Interviewer: A methionine on a helix, with acidic residues nearby, lies at the centre of this site on an HPt domain-containing protein from Photobacterium.

The target sequence is: MINYAAFSESMDNDEDMMSMIVELYSAEHGDDVARIKELYANNDMETLFQTVHSLKGVLLTLCEEQATMQLEAIEVLCKNGNKPAAPMIDQVLVEIEKVNQQVTTLPIAN

The starting nanobody, numbered sequentially along its chain, is: EVQLVESGGGVVQPGGSLRLSCAASGFTFSKPPMSWVRQAPGKGPEWVSFIGASGSRTRYADSVKGRFTISRDNSKNTLYLQMNSLRPEDTALYYCAKPFFREYPLGIGLSSQGTLVTVSS

Co-folded model of the target and the binder:
Amino acid sequence: MINYAAFSESMDNDEDMMSMIVELYSAEHGDDVARIKELYANNDMETLFQTVHSLKGVLLTLCEEQATMQLEAIEVLCKNGNKPAAPMIDQVLVEIEKVNQQVTTLPIAN
Amino acid sequence: EVQLVESGGGVVQPGGSLRLSCAASGFTFSKPPMSWVRQAPGKGPEWVSFIGASGSRTRYADSVKGRFTISRDNSKNTLYLQMNSLRPEDTALYYCAKPFFREYPLGIGLSSQGTLVTVSS
């Protein structure tokens, strides 16, 4: 889940820039749950690495606190060519879906 | 390759109006939000406005709120800025920008020549 207070503070409470960042997240990463599922099913660990690396960087910008830790663990495995266990993927997808739902309810997203 | 080409700038009197256009290519225009940025002589870039992917969400800098209107036509890959009630302090080189994530998400890359707006009596 995004720590909204921390996100707002890191942006000096600039609601316009925060709104742009949230819109950009939705545009670039709004489909990442489906993308990660497909990449994992196809054993594409190199593209999965690139996907989780990019997503982790954006979620850190949003001051997200749960999915970022799980993505880091997955990223390390993928970087070394190792396949994460399926429960590890399932758990991070739950956290990403929470973020995606949270984003639609933020006042600055509208 | 992302390409953005601005047009519609010129010289106008205070209180006048101009409409800027930005032709986009090299990416799926309808997917990202888009921005206008301006740079006055001898100053750093100033964010002016952004518009969400569908065109329904807009935001403006306080200095232009109520005078400028951002819009987009996703079928023509074109971004617009309608500027009304222009003031001398609006004199600047105007750029459209496709925002993107970097280490700092405020990386609005100015990749084009821009279009010059001069507001002068």

How do they meet?

Designer: Every structure and binding outcome here is a model's prediction, not an experimental measurement. The binder's Phe50, Pro99 and Phe101 cover a hydrophobic patch around the target's Met20 and Leu24. Its Arg57 and Arg59 form salt bridges with target Glu23 and Asp16, respectively.

Interviewer: Each mutant alters the best binder so far, the template. True or false: Lys31 to Asn with Arg59 to Ser would boost affinity.

Designer: False; predicted affinity goes down, and the model cannot place the binder reliably. Serine probably cannot replace arginine's bonds to target Asp16 and Ser19, though the substitution at 31, near target Ala27, may contribute.

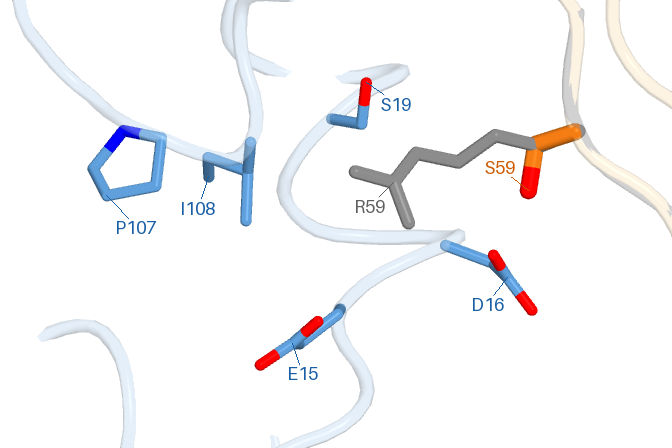
Arg59 to Ser on the template pose near target Asp16 and Ser19, with the old side chain gray, the new orange and target residues blue. Only one of the repeated predictions is pictured each time, with dashes for its possible hydrogen bonds; only those that persist from model to model count as bonds in the text.

Interviewer: Does the Arg59 to Trp mutant retain, exceed or fall short of the template's binding?

Designer: It far exceeds it in the prediction and becomes the template. Tryptophan gives up the salt bridge but keeps the hydrogen bond to target Ser19, lying against Asp16, Met20 and Glu23. Its broad ring probably covers this helix better.

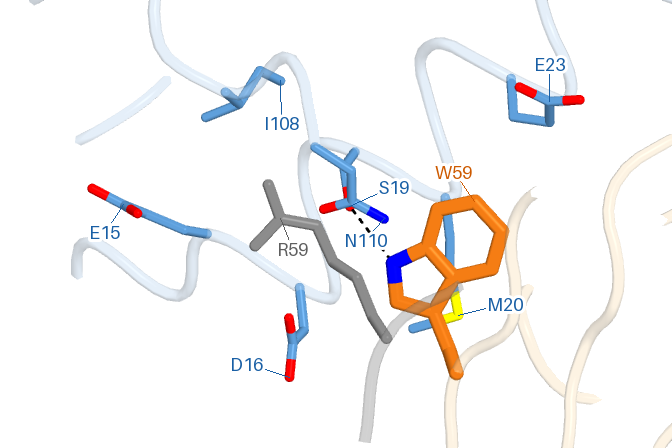
Arg59 to Trp beside target Asp16, Ser19, Met20 and Glu23.

Interviewer: Does binding rise after Glu103 to Arg?

Designer: No, predicted binding falls sharply, leaving no dependable pose. The glutamate has no consistent target partner, so contacts don't explain the cost of reversing its charge.

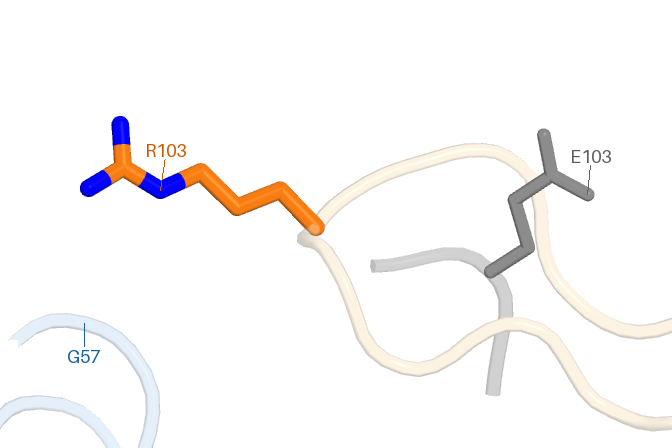
Glu103 to Arg on the template pose, near target Gly57.

Interviewer: Which direction does binding move with Phe50 to Tyr?

Designer: Steeply downward in the model, and the placement becomes uncertain. Phenylalanine rests against target Met20 and Glu23, where an added hydroxyl may lack room or a hydrogen-bonding partner.

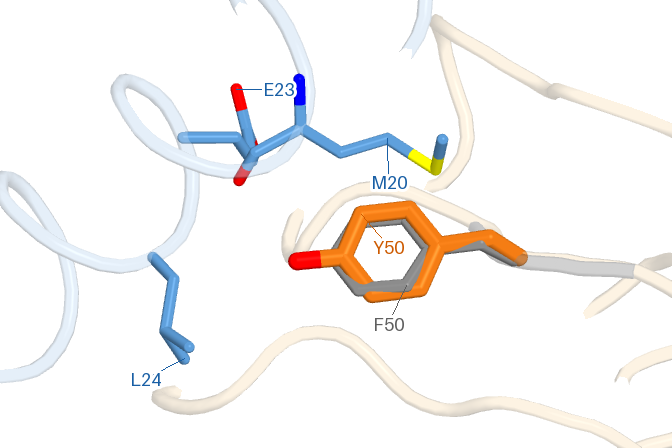
Phe50 to Tyr on the template pose, near target Met20 and Glu23.

Interviewer: In which direction does Phe50 to Leu push binding?

Designer: Downward, by prediction. Leucine still touches target Met20 but loses Glu23, suggesting that this position needs the ring's reach as well as its hydrophobicity.

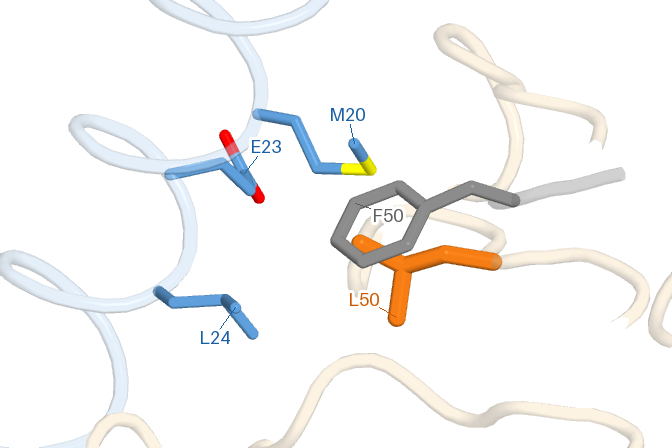
Phe50 to Leu beside target Met20, Glu23 and Leu24.

Interviewer: True or false: Gly52 to Leu would boost affinity.

Designer: False; computed affinity drops heavily, and no clear pose emerges. Glycine just grazes target Glu23, and a branched side chain may crowd that approach.

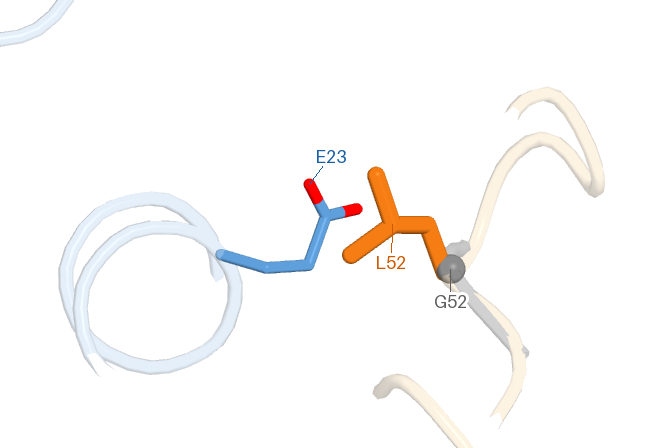
Gly52 to Leu on the template pose, near target Glu23.

Interviewer: Does Pro33 to Trp match, exceed or fall short of the template?

Designer: It falls far short in predicted binding. The compact proline sits against target Glu23 and Leu24. Tryptophan is probably too bulky there, and the model finds no convincing fit.

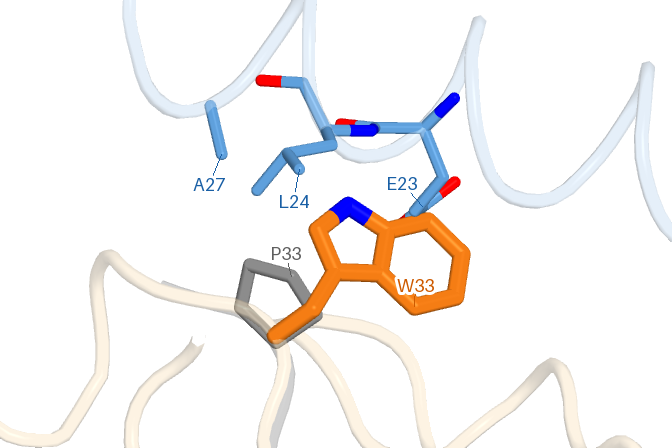
Pro33 to Trp on the template pose, near target Glu23 and Leu24.

Interviewer: Does binding rise after Pro32 to Tyr with Phe101 to Ile?

Designer: Yes, predicted binding rises, and both enter the template. Tyrosine leans on target Ala27, which proline only brushes. Isoleucine keeps target Ile21, Leu24 and Val58, trades Thr61 for packing against Tyr25 and Glu28, and preserves its backbone hydrogen bond to Glu28. Either substitution could supply the gain.

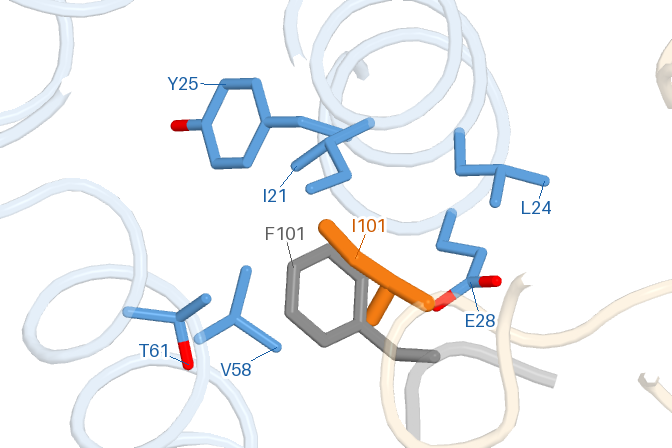
Phe101 to Ile among target Ile21, Leu24, Tyr25, Glu28 and Val58.

Interviewer: Which way does binding move with Arg57 to Glu?

Designer: Far downward, the model predicts, with no settled pose. Arginine pairs with target Glu23, hydrogen-bonds to the backbone of Ile108 and Ala109, and touches Asn110. Glutamate cannot donate those bonds and probably repels Glu23.

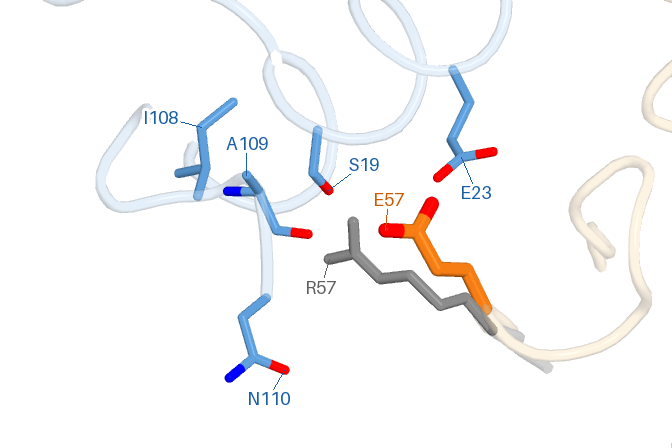
Arg57 to Glu on the template pose, near target Glu23 and Ile108.

Interviewer: Where does Arg57 to Lys push binding?

Designer: Downward in the prediction. Lysine keeps the salt bridge to target Glu23 but loses the loop from Ile108 to Asn110. Charge alone seems insufficient without arginine's fan of hydrogen-bond donors.

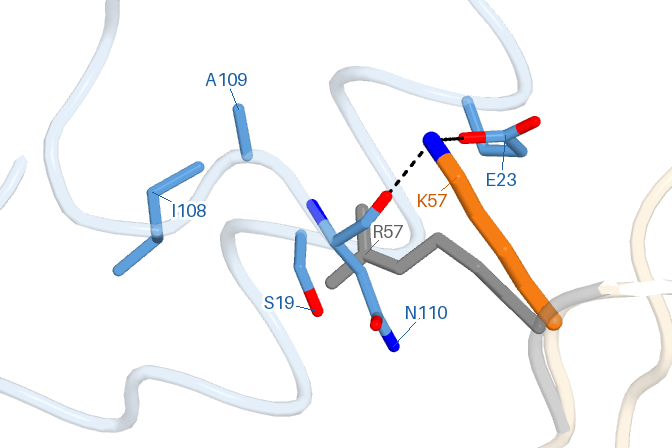
Arg57 to Lys with target Glu23, Ile108, Ala109 and Asn110.

Interviewer: True or false: Gly52 to Tyr would boost affinity.

Designer: False; modelled affinity falls greatly. Tyrosine only skims target Met20, the binder shifts, and its Phe50 loses target Glu23 and Leu24. As with leucine, there seems to be no room.

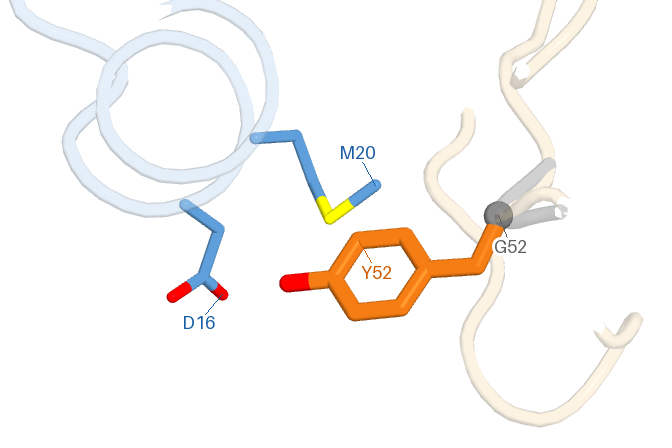
Gly52 to Tyr near target Asp16 and Met20, with the template laid onto the mutant's pose.

Interviewer: Does Pro33 to Tyr retain, exceed or fall short of the template's binding?

Designer: It is predicted to fall far short, with no trustworthy placement. Proline now nestles against target Glu23, Leu24 and Ala27, a spot apparently too tight for either aromatic replacement.

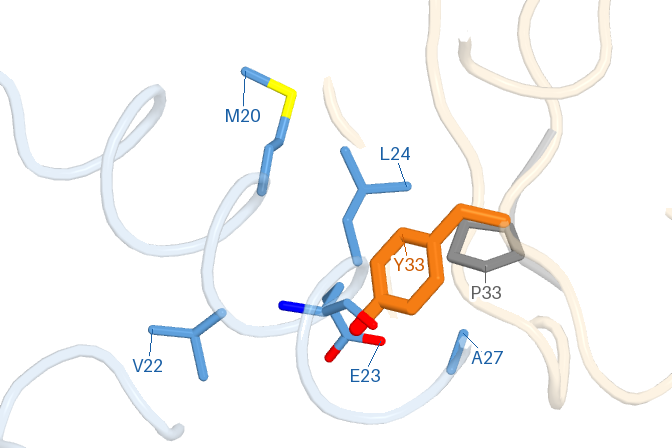
Pro33 to Tyr on the template pose, near target Glu23, Leu24 and Ala27.

Interviewer: Does binding rise after Tyr104 to Leu?

Designer: No, predicted binding stays about flat, and the template stands. Leucine keeps target Met17, Met20 and Leu24 and adds Ile21, while binder Pro99 loses Leu24. The tyrosine ring looks dispensable.

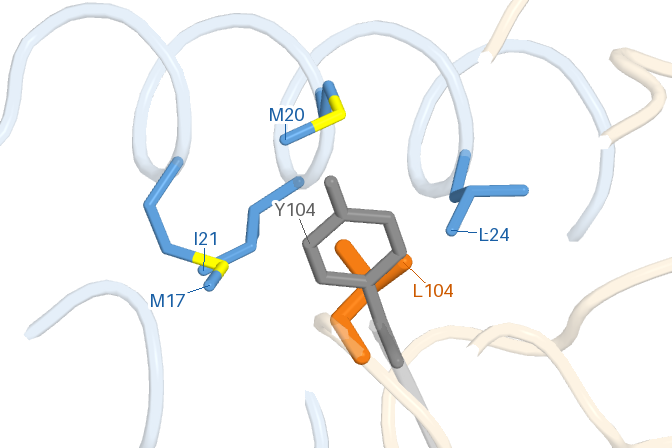
Tyr104 to Leu beside target Met17, Met20, Ile21 and Leu24.

Interviewer: Which direction does binding move with Tyr104 to Gly?

Designer: Strongly upward in the model, making this the template. Glycine keeps only a faint contact with target Leu24, but binder Pro105 now reaches target Met20 and Ile21. Binder Trp59 also switches its hydrogen bond from target Ser19 to Asp16. Glycine's small size and flexibility may let the loop seat its proline in a way tyrosine and leucine do not.

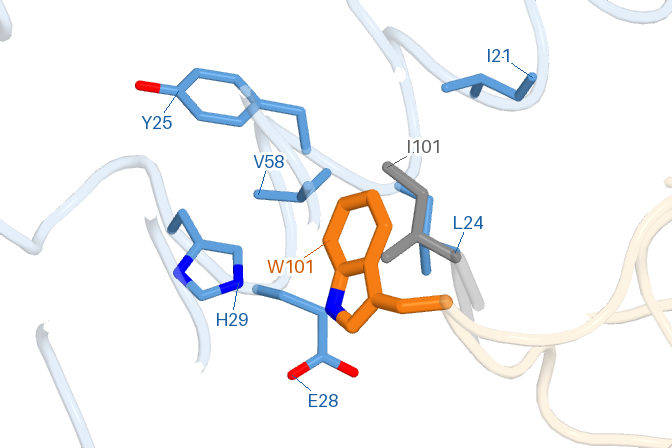
Ile101 to Trp, the subject of the next question, among target Ile21, Leu24, Tyr25 and Val58.

Interviewer: Step back to the mutant that comes just before that glycine, on the template that still has Tyr104. In which direction does Phe50 to His with Ile101 to Trp push binding?

Designer: Far downward, by prediction, and the pose is unreliable. Histidine brings polarity against target Met20 and Leu24, while tryptophan may overfill the space by target Ile21, Tyr25 and Val58. Their effects cannot be separated, and neither carries into the Gly104 template.

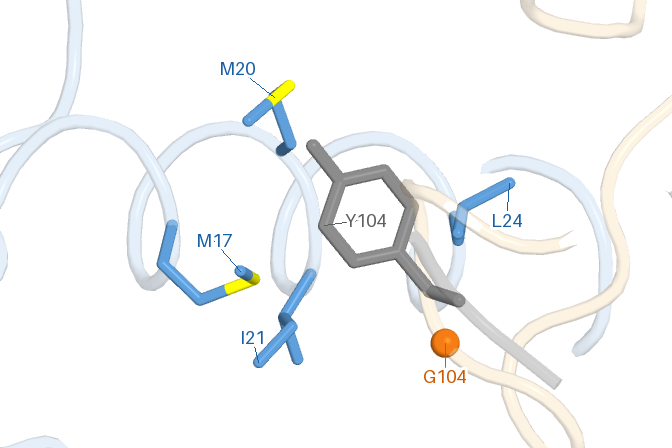
Tyr104 to Gly beside target Met17, Met20, Ile21 and Leu24.

Interviewer: On the Gly104 template, true or false: Phe100 to Arg would boost affinity.

Designer: False; expected affinity stays roughly level, so phenylalanine remains. Both side chains only brush target Leu24 and Glu28, which may explain the tolerance.

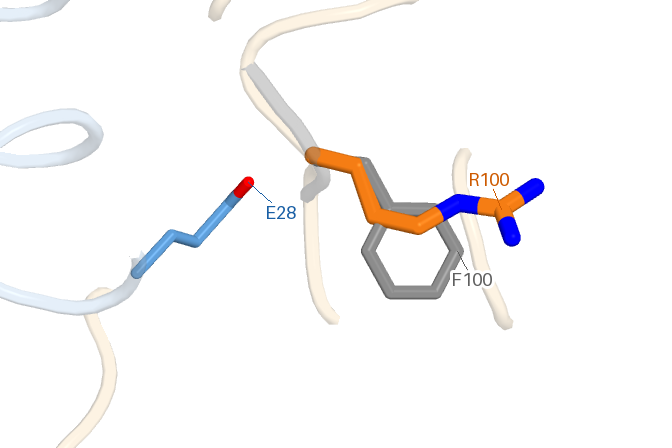
Phe100 to Arg near target Glu28.

Interviewer: Does Lys31 to His with Phe50 to Thr match, exceed or fall short of the template?

Designer: It falls far short in computed binding. Histidine loses lysine's salt bridge to target Asp31, and threonine keeps target Met20 but misses Glu23 and Leu24. Either loss could matter.

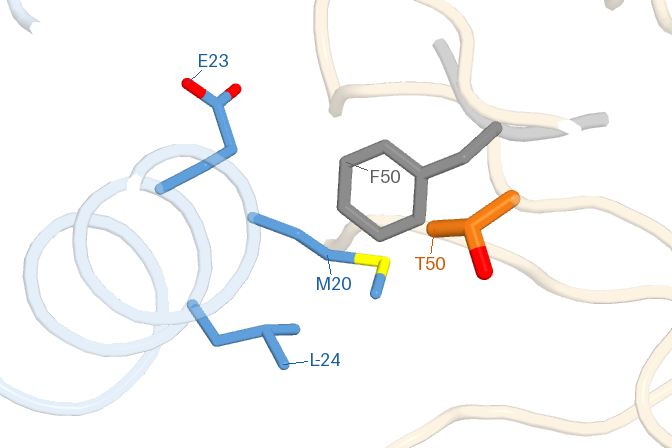
Phe50 to Thr beside target Met20, Glu23 and Leu24.

Interviewer: Does binding rise after Phe50 to Glu with Arg57 to Lys?

Designer: No, predicted binding plunges, with no credible pose. Glutamate puts a negative charge by target Met20 and Glu23, and lysine probably loses arginine's hold on target Ile108 and Asn110. Their shares are unclear.

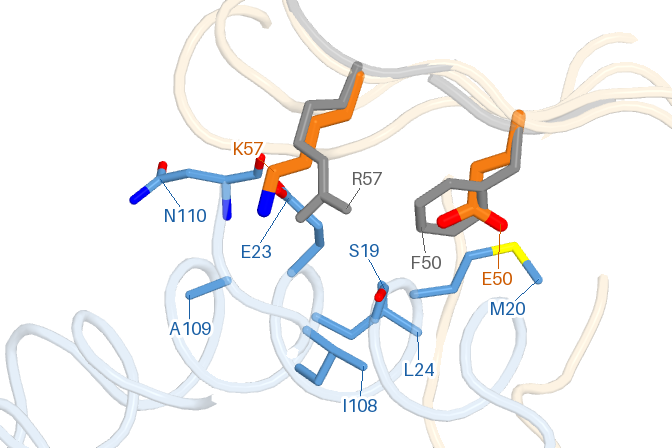
Phe50 to Glu and Arg57 to Lys on the template pose, near target Met20, Glu23 and Ile108.

Interviewer: Which design ranks highest?

Designer: The one carrying Tyr32, Trp59, Ile101 and Gly104, predicted to bind far better than the start. Its sequence is: EVQLVESGGGVVQPGGSLRLSCAASGFTFSKYPMSWVRQAPGKGPEWVSFIGASGSRTWYADSVKGRFTISRDNSKNTLYLQMNSLRPEDTALYYCAKPFIREGPLGIGLSSQGTLVTVSS

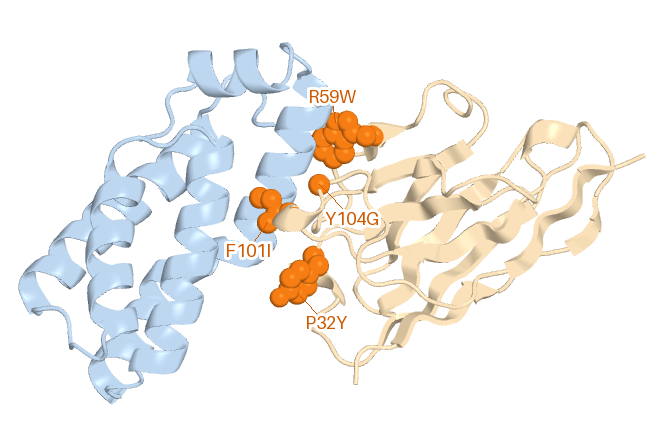
The final complex, target pale blue and binder pale orange, with side chains that differ from the start as orange spheres.

Interviewer: What does this target want from a binder?

Designer: The predictions favor hydrophobic cover over the target's Met17, Met20, Ile21 and Leu24. On the binder, that means tryptophan at 59, phenylalanine at 50, Ile101 together with Tyr32, and glycine at 104 ahead of the contacting Pro105 and Leu106. They also favor arginine at 57 to reach the target's loop backbone. They argue against bulk at 33 or 52, smaller or more polar residues at 50, lysine or glutamate at 57, and arginine at 103.